User: The target is a flavin reductase like domain-containing protein from Eubacteriales: MHQFQSYPIDLLELNPFTKLSDEWMIITSGNQDKVNGMTASWGGLGVLWGQNTAFIFVRENRYTREFIDNGDSFSCTFFDKKYKNDLKYFGVVSGRQEDKFKTSGLNVNYSNDVPFVDEGNFVLICRKMAAVPITEAHFLNPEIKEKWYSGKEENNFHTMYVGEITEILAR

The starting binder is a nanobody: QLQLVESGGGLVQAGGSLRLSCTASGSNYDMGWFRQGPGKEREFVAYIIDDGSTTYYADSVKGRFTISRDNAKNTLYLQMNSLKSEDTAVYYCAAFLSIFGRVDVWGKGTRVTVSS

Structure prediction before any mutation:
């Protein structure tokens, strides 16, 4: 397995729509004492406040939200297709009662004390700049709220976390 | 409309075995078993990919429980061996319609009681 190397953002050649919706990512947060991660397929890449920026979305009830809220950083790790079943597992199982890294056999690595998943091939290392809770009042199209925040997901809104991309790792 | 029907629960002595079944009205879903013990939150037991190729187990049941599926019969199984009193719970079959926890379909549950 090749070592991760820093990747210059000016040379980035990817389609964020298919990278997010088809490849998915594991959002990881924590420190050397405790780390948690979850699979996500929603997000964004852009520029805000003069910074290269990642936008991630985490539901109120996800364990990973507590790690992101209590820290200064998070990472987004993308993977080869052979890890897809592990990503499914990370998406449906909570880390509250389960060590998902132990169960899956995926390993945690660190860049400047920010945890990420070692088996990935492309990693965004992010410093948290803002947390913006989505509430019921923000839905100008009520069909969106009904589709994604009703039934079992009633009142389980996402918070949008805005992170400065401080490093990109690739291998 | 996907429906899940569990069966096979009952009373069993510690050290014994029990096999749970879950019949689905459809197919092609990742599936799993969860359980809720007295006074506890519902917890993960086992997960199986839609084609059966990959399985994941909670640490507390690894080596004792085996999840499997028969897609021709739209049936999910949980073989429970070496049962302990702490395995006493209502066991729920689950199907994952959304890989990001958006919508889960749950069965009504089947009770397993492990006596000493």
């Amino acid at each position: 397995m090749h070592q991760f190397q820093s990747y210059p953002i000016d040379l980035l050649e990817l389609n964020p729509f298919t990278k997010l919706s088809d490849e998915w990512m594991i959002i990881t947060s924590g420190n050397q004492d405790k780390v948690n991660g979850m699979t996500a397929s929603w997000g964004g890449l852009g520029v805000l406040w003069g910074q290269n920026t990642a936008f991630i979305f985490v539901r109120e009830n996800r364990y990973t939200r507590e790690f992101i809220d209590n820290g200064d950083s998070f990472s987004c790790t993308f993977f080869d297709k052979k890890y897809k079943n592990d990503l499914k597992y990370f998406g449906v199982v909570s880390g509250r009662q389960e060590d998902k890294f132990k169960t899956s056999g995926l390993n945690v690595n660190y860049s400047n004390d920010v945890p990420f998943v070692d088996e990935g091939n492309f990693v965004l290392i992010c410093r948290k700049m803002a947390a913006v809770p989505i509430t019921e009042a923000h839905f100008l199209n009520p069909e969106i709220k009904e589709k994604w925040y009703s039934g079992k997901e009633e009142n389980n809104f996402h918070t949008m976390y805005v992170g400065e991309i401080t490093e990109i790792l690739a291998r | 409309q996907l429906q899940l029907v569990e069966s096979g629960g009952g009373l069993v002595q510690a050290g014994g075995s029990l096999r749970l079944s879950c019949t689905a009205s459809g197919s092609n879903y990742d599936m799993g078993w969860f359980r809720q013990g007295p006074g506890k939150e519902r917890e993960f037991v086992a997960y199986i990919i839609d084609d059966g190729s990959t399985t994941y187990y909670a640490d507390s049941v690894k080596g004792r429980f085996t999840i499997s599926r028969d897609n021709a019969k739209n049936t999910l199984y949980l073989q429970m061996n070496s049962l302990k009193s702490e395995d006493t719970a209502v066991y729920y079959c689950a199907a994952f319609l959304s890989i990001f926890g958006r919508v889960d379909v749950w069965g009504k549950g089947t009770r397993v009681t492990v006596s000493s």

Where do they meet?

Reply: The site includes a helical target surface from Asn85 to Val92, another at Lys102 to Ser104, a patch around Trp24 and Thr39 to Ser41, and a loop carrying Lys152 and Glu153. Numbering is sequential along each chain, with no antibody scheme. Every structure and binding outcome here is computed, not measured.

User: What happens in the first round, with binder Asp30 to Pro and Leu97 to Phe?

Reply: The pair underperforms the start in silico. Asp30 grazes target Lys88, whereas Pro30 has no lasting contact, and binder Ile49 loses Lys88 too. Position 97 makes no stable contact either way. This round cannot separate the two changes.

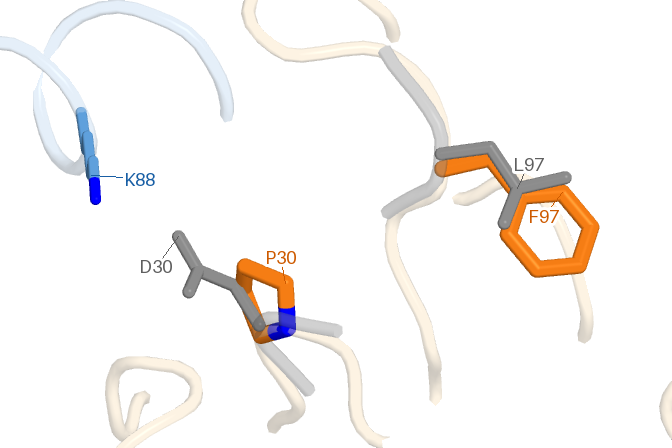
Binder Asp30 to Pro and Leu97 to Phe with target Lys88, showing old side chains in gray, new ones in orange and target residues in blue. Only one of the repeated predictions is pictured each time, with dashes for its possible hydrogen bonds; the description keeps to bonds found in a majority of the models.

User: What about binder Phe96 to Trp with Phe100 to Tyr?

Reply: This also underperforms in silico. Either ring at 96 rests on target Val92. Phe100 lies against target Trp24, Thr39, Ala40 and Ser41, but Tyr100 moves to Trp42 and Trp148. Its hydroxyl may suit the original patch poorly, though Trp96 could share the blame.

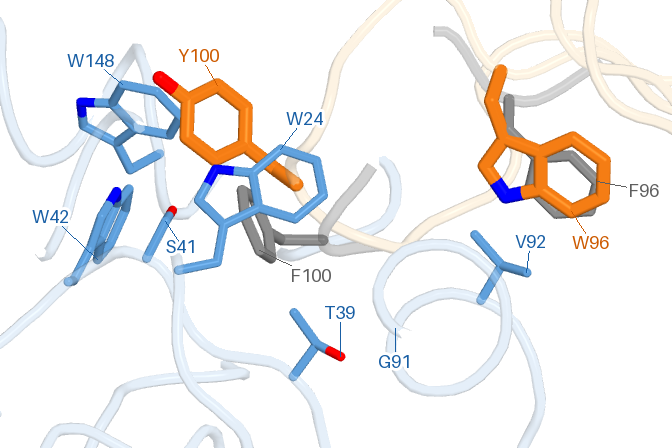
Binder Phe96 to Trp and Phe100 to Tyr, with target residues including Trp24, Trp42, Val92 and Trp148.

User: And binder Tyr56 to Asn?

Reply: It underperforms by a wide margin in silico. Tyr56 hydrogen-bonds to target Asp86 and the backbone of Asn85 and Asp86, while lying against Tyr89, Thr103 and Ser104. With Asn56, the nanobody cannot be placed reliably. A short amide probably cannot supply both the reach and the aromatic surface.

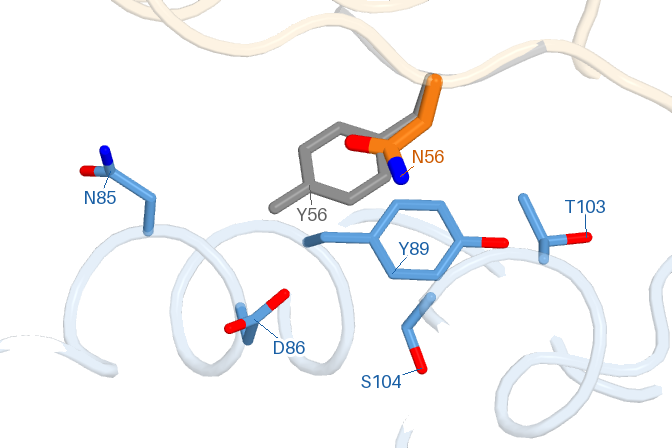
Binder Tyr56 to Asn, with target Asn85, Asp86, Tyr89, Thr103 and Ser104.

User: How does binder Thr54 to His fare?

Reply: It roughly matches the start in silico and is not kept. Both residues touch and hydrogen-bond to target Asn85, so the larger polar group seems to add nothing.

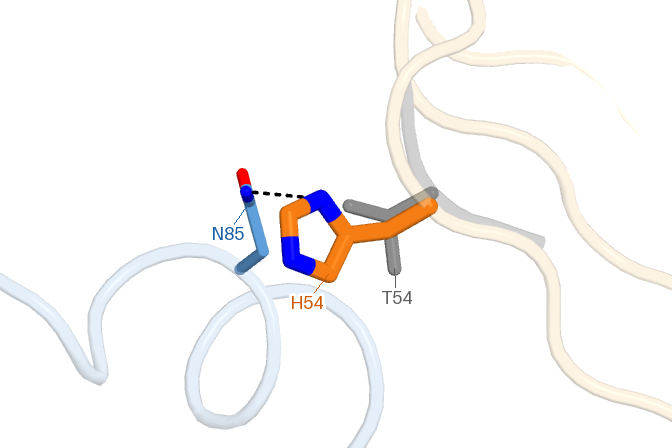
Binder Thr54 to His beside target Asn85.

User: What of binder Tyr56 to Gln with Asp104 to Glu?

Reply: In silico, the pair underperforms severely. No dependable binding arrangement emerges. Asp104 only brushes target Lys152, so losing the tyrosine's bonds and packing is the likelier cause.

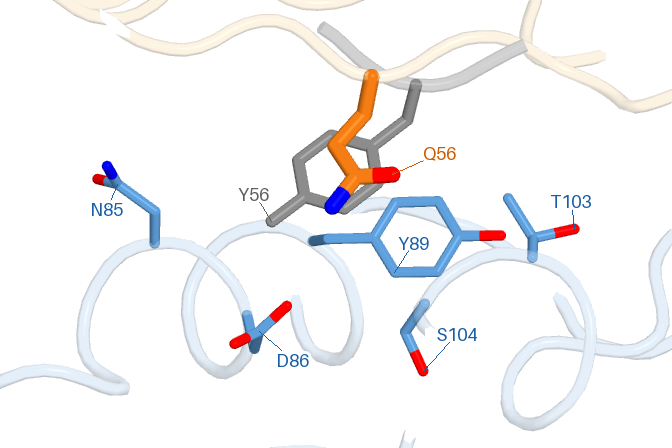
Binder Tyr56 to Gln, with target Asn85, Asp86, Tyr89, Thr103 and Ser104.

User: And binder Tyr47 to Val with Tyr56 to Ser?

Reply: This too underperforms heavily in silico. Tyr47 originally covers target Tyr89 and Val92, but the variant's placement is too uncertain to read contacts. Removing Tyr56 could be enough, leaving the cost of Val47 unknown.

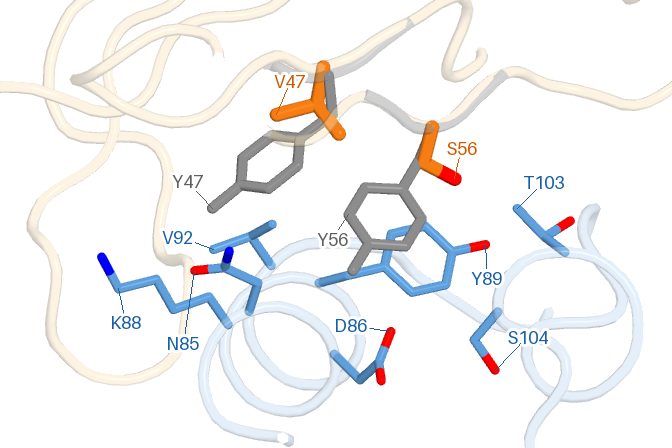
Binder Tyr47 to Val and Tyr56 to Ser, overlaid on the earlier design's pose, with target residues including Asp86, Tyr89 and Val92.

User: What follows from binder Tyr56 to Lys and Gly101 to Ala?

Reply: The variant greatly underperforms in silico. Lys56 forms a salt bridge with target Asp86 and touches Tyr89 and Ser104, but loses the backbone hydrogen bonds and Thr103. Position 101 trades a faint contact with target Gly91 for one with Glu153. Charge pairing apparently cannot replace tyrosine's ring and hydroxyl.

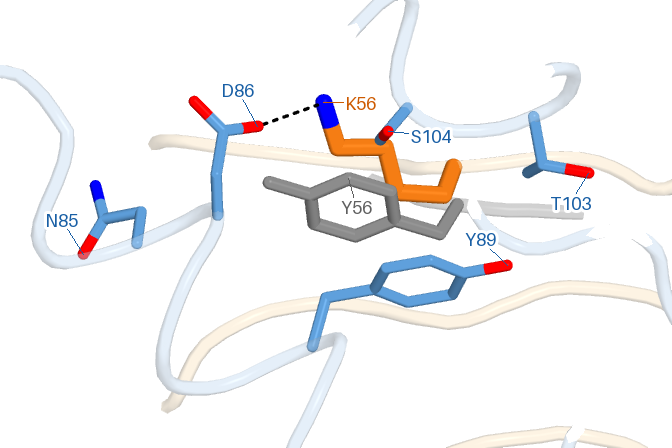
Binder Tyr56 to Lys, with target Asn85, Asp86, Tyr89, Thr103 and Ser104.

User: What does binder Asp30 to Pro do alone?

Reply: It underperforms in silico, so the start remains the working design. Binder positions 30 and 49 again lose target Lys88, although binder Phe34 gains target Gln97. Proline removes a negative charge near that lysine and restricts the backbone, and either could explain the result.

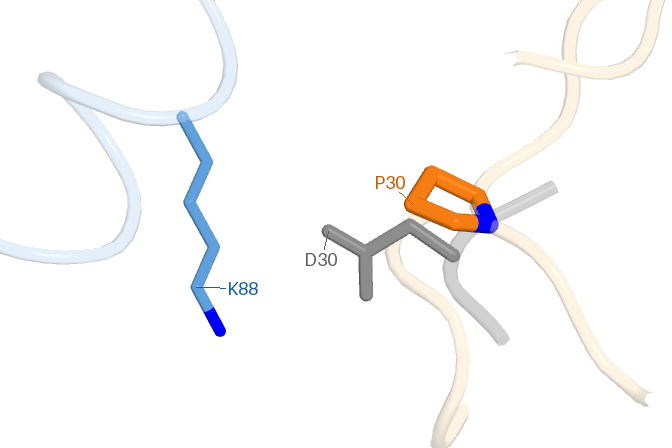
Binder Asp30 to Pro with target Lys88.

User: And binder Thr54 to Ser?

Reply: It outperforms the start in silico and becomes the working design. Ser54 keeps the contact and hydrogen bond with target Asn85, and binder Ser53 now bonds to Asn85 as well. Dropping threonine's methyl group may let the loop settle more favorably.

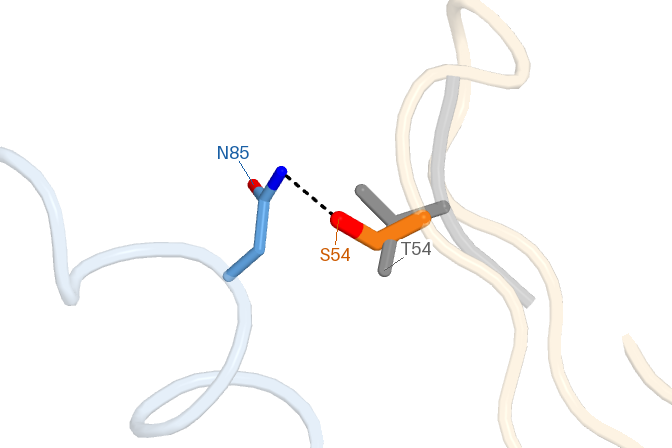
Binder Thr54 to Ser beside target Asn85.

User: How about binder Asn28 to Gly with Gly101 to Arg?

Reply: The result is about level with the working design in silico, and neither change is kept. Position 28 has no persistent contact in either form. Gly101 shares a backbone hydrogen bond with target Gly91, whereas Arg101 only skims target Arg62, Gly91 and Val92. The contacts do not explain the even outcome.

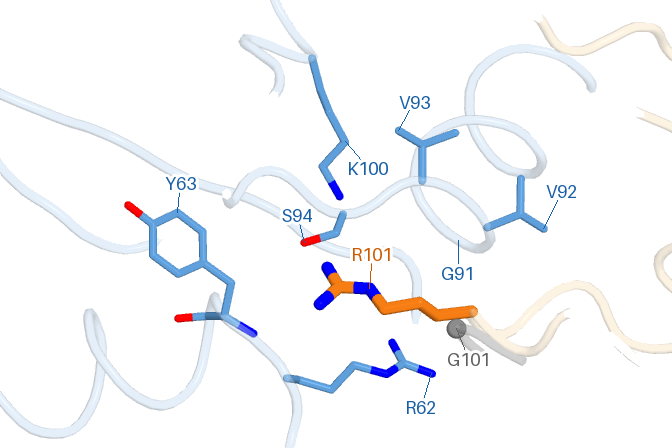
Binder Gly101 to Arg, with target residues including Arg62, Gly91 and Val92.

User: What about binder Arg102 to Lys and Val103 to Glu?

Reply: Together they outperform the working design in silico and are carried forward. Binder Lys102 retains the contact with target Glu153 and makes a backbone hydrogen bond to target Lys152, as Val103 did before. Glu103 has no lasting contact, while binder Ile99 gains target Val92. That added packing may offset the new lysine's closeness to positively charged target Arg62, but neither change can be credited alone.

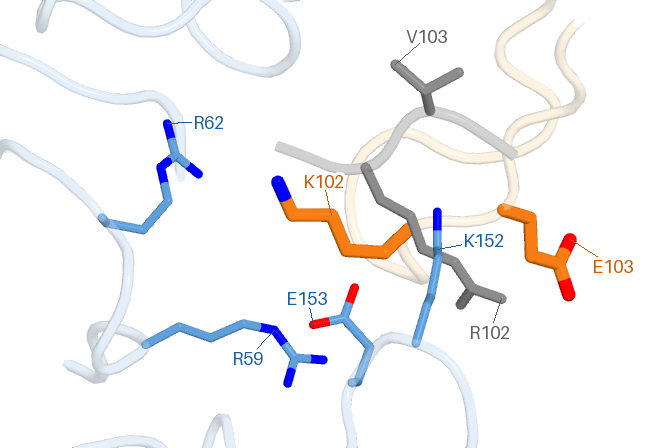
Binder Arg102 to Lys and Val103 to Glu, with target Arg59, Arg62, Lys152 and Glu153.

User: And binder Ser98 to Asp with Lys102 to Gly?

Reply: This pair outperforms in silico and joins the working design. Asp98 lightly touches target Trp148, where serine had no stable contact. Gly102 gives up the bond to target Lys152 and just grazes Arg59 and Glu153, but removes the positive charge near Arg62. Binder Phe100 gains target Trp42, and binder Gly101 gains a backbone hydrogen bond to target Arg59. Less repulsion and a more flexible loop are plausible reasons, though the changes are not separated.

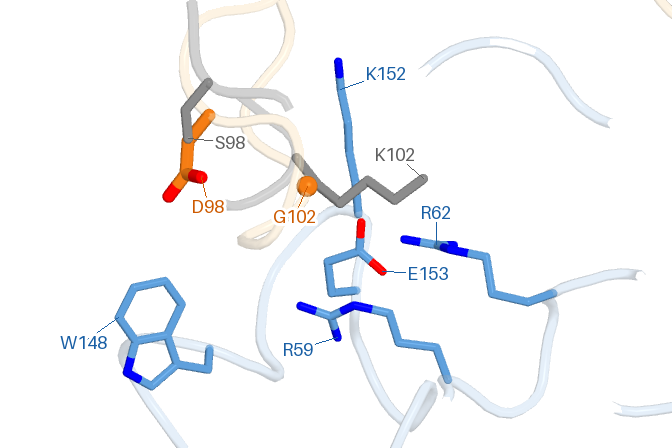
Binder Ser98 to Asp and Lys102 to Gly, with target Arg59, Arg62, Trp148, Lys152 and Glu153.

User: How do binder Ile49 to Val and Phe96 to Ser fare?

Reply: They underperform in silico and are dropped. Val49 keeps target Asn85 but loses Lys88, and Ser96 scarcely reaches target Val92, which the ring covered. Both changes remove nonpolar surface, and new contacts elsewhere apparently fail to compensate.

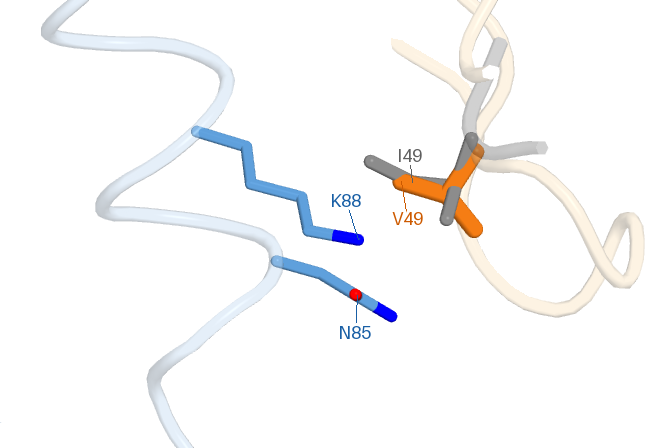
Binder Ile49 to Val, with target Asn85 and Lys88.

User: What does binder Asp104 to Ser do?

Reply: It performs about the same in silico, so Asp104 stays. A salt bridge with target Lys152 gives way to a backbone hydrogen bond with that residue, suggesting the charge is dispensable.

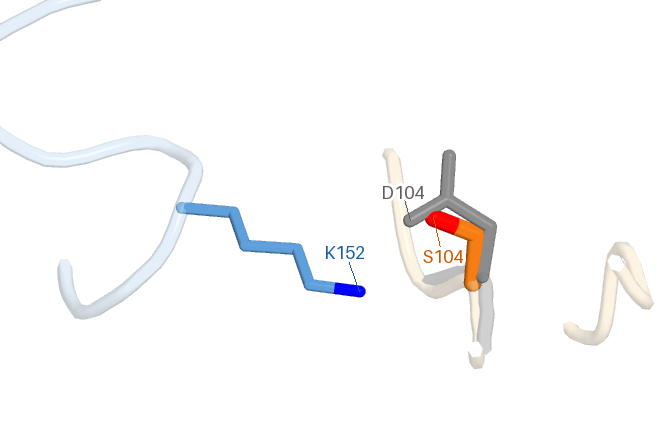
Binder Asp104 to Ser beside target Lys152.

User: And binder Tyr47 to Lys with Phe96 to Glu?

Reply: The variant underperforms the working design sharply in silico. Tyr47 lies against target Lys88, Tyr89 and Val92, and Phe96 against Val92. With both replaced, no trustworthy placement remains. Burying charges against this largely nonpolar patch is probably costly.

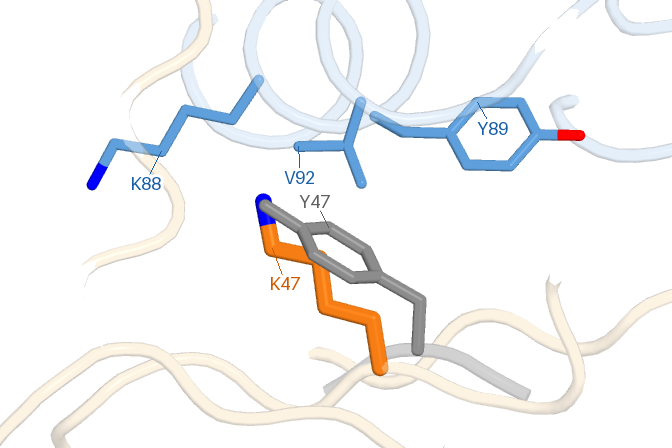
Binder Tyr47 to Lys, with target Lys88, Tyr89 and Val92.

User: Which design is best overall?

Reply: The one carrying Thr54 to Ser, Ser98 to Asp, Arg102 to Gly and Val103 to Glu. It far outperforms the start in silico, with a confidently predicted interface: QLQLVESGGGLVQAGGSLRLSCTASGSNYDMGWFRQGPGKEREFVAYIIDDGSSTYYADSVKGRFTISRDNAKNTLYLQMNSLKSEDTAVYYCAAFLDIFGGEDVWGKGTRVTVSS

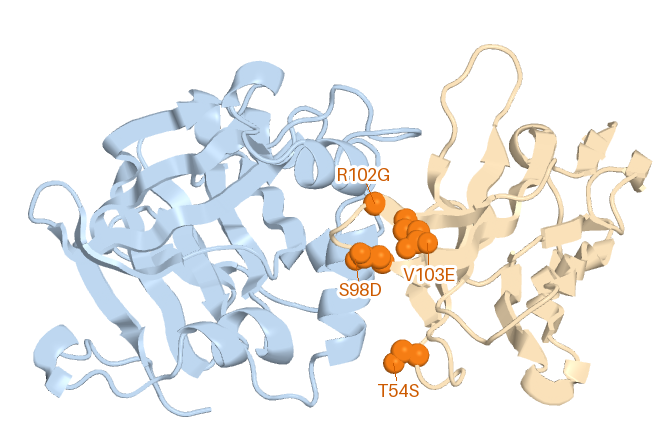
The final complex, with the target pale blue, the binder pale orange and side chains that differ from the start as orange spheres.

User: What does this target want from a binder?

Reply: The predictions favor aromatic and nonpolar packing around target Lys88, Tyr89 and Val92, supplied by binder Phe44, Tyr47, Ile49, Tyr56, Phe96 and Ile99, with Phe100 on the target's Trp24 patch. The evidence is strongest for Tyr56, which combines packing with hydrogen bonds. The others are changed only in pairs or not at all.

Around that core, they favor a small hydroxyl side chain at binder 54 and a more acidic binder loop combining Asp98, Gly102 and Glu103. Binder Asp30, Asp59 and Asp104 pair with target Lys88, Lys102 and Lys152 respectively, though the last pairing appears optional. The predictions argue against replacing Tyr56, putting proline at binder 30, and shrinking or charging the nonpolar core.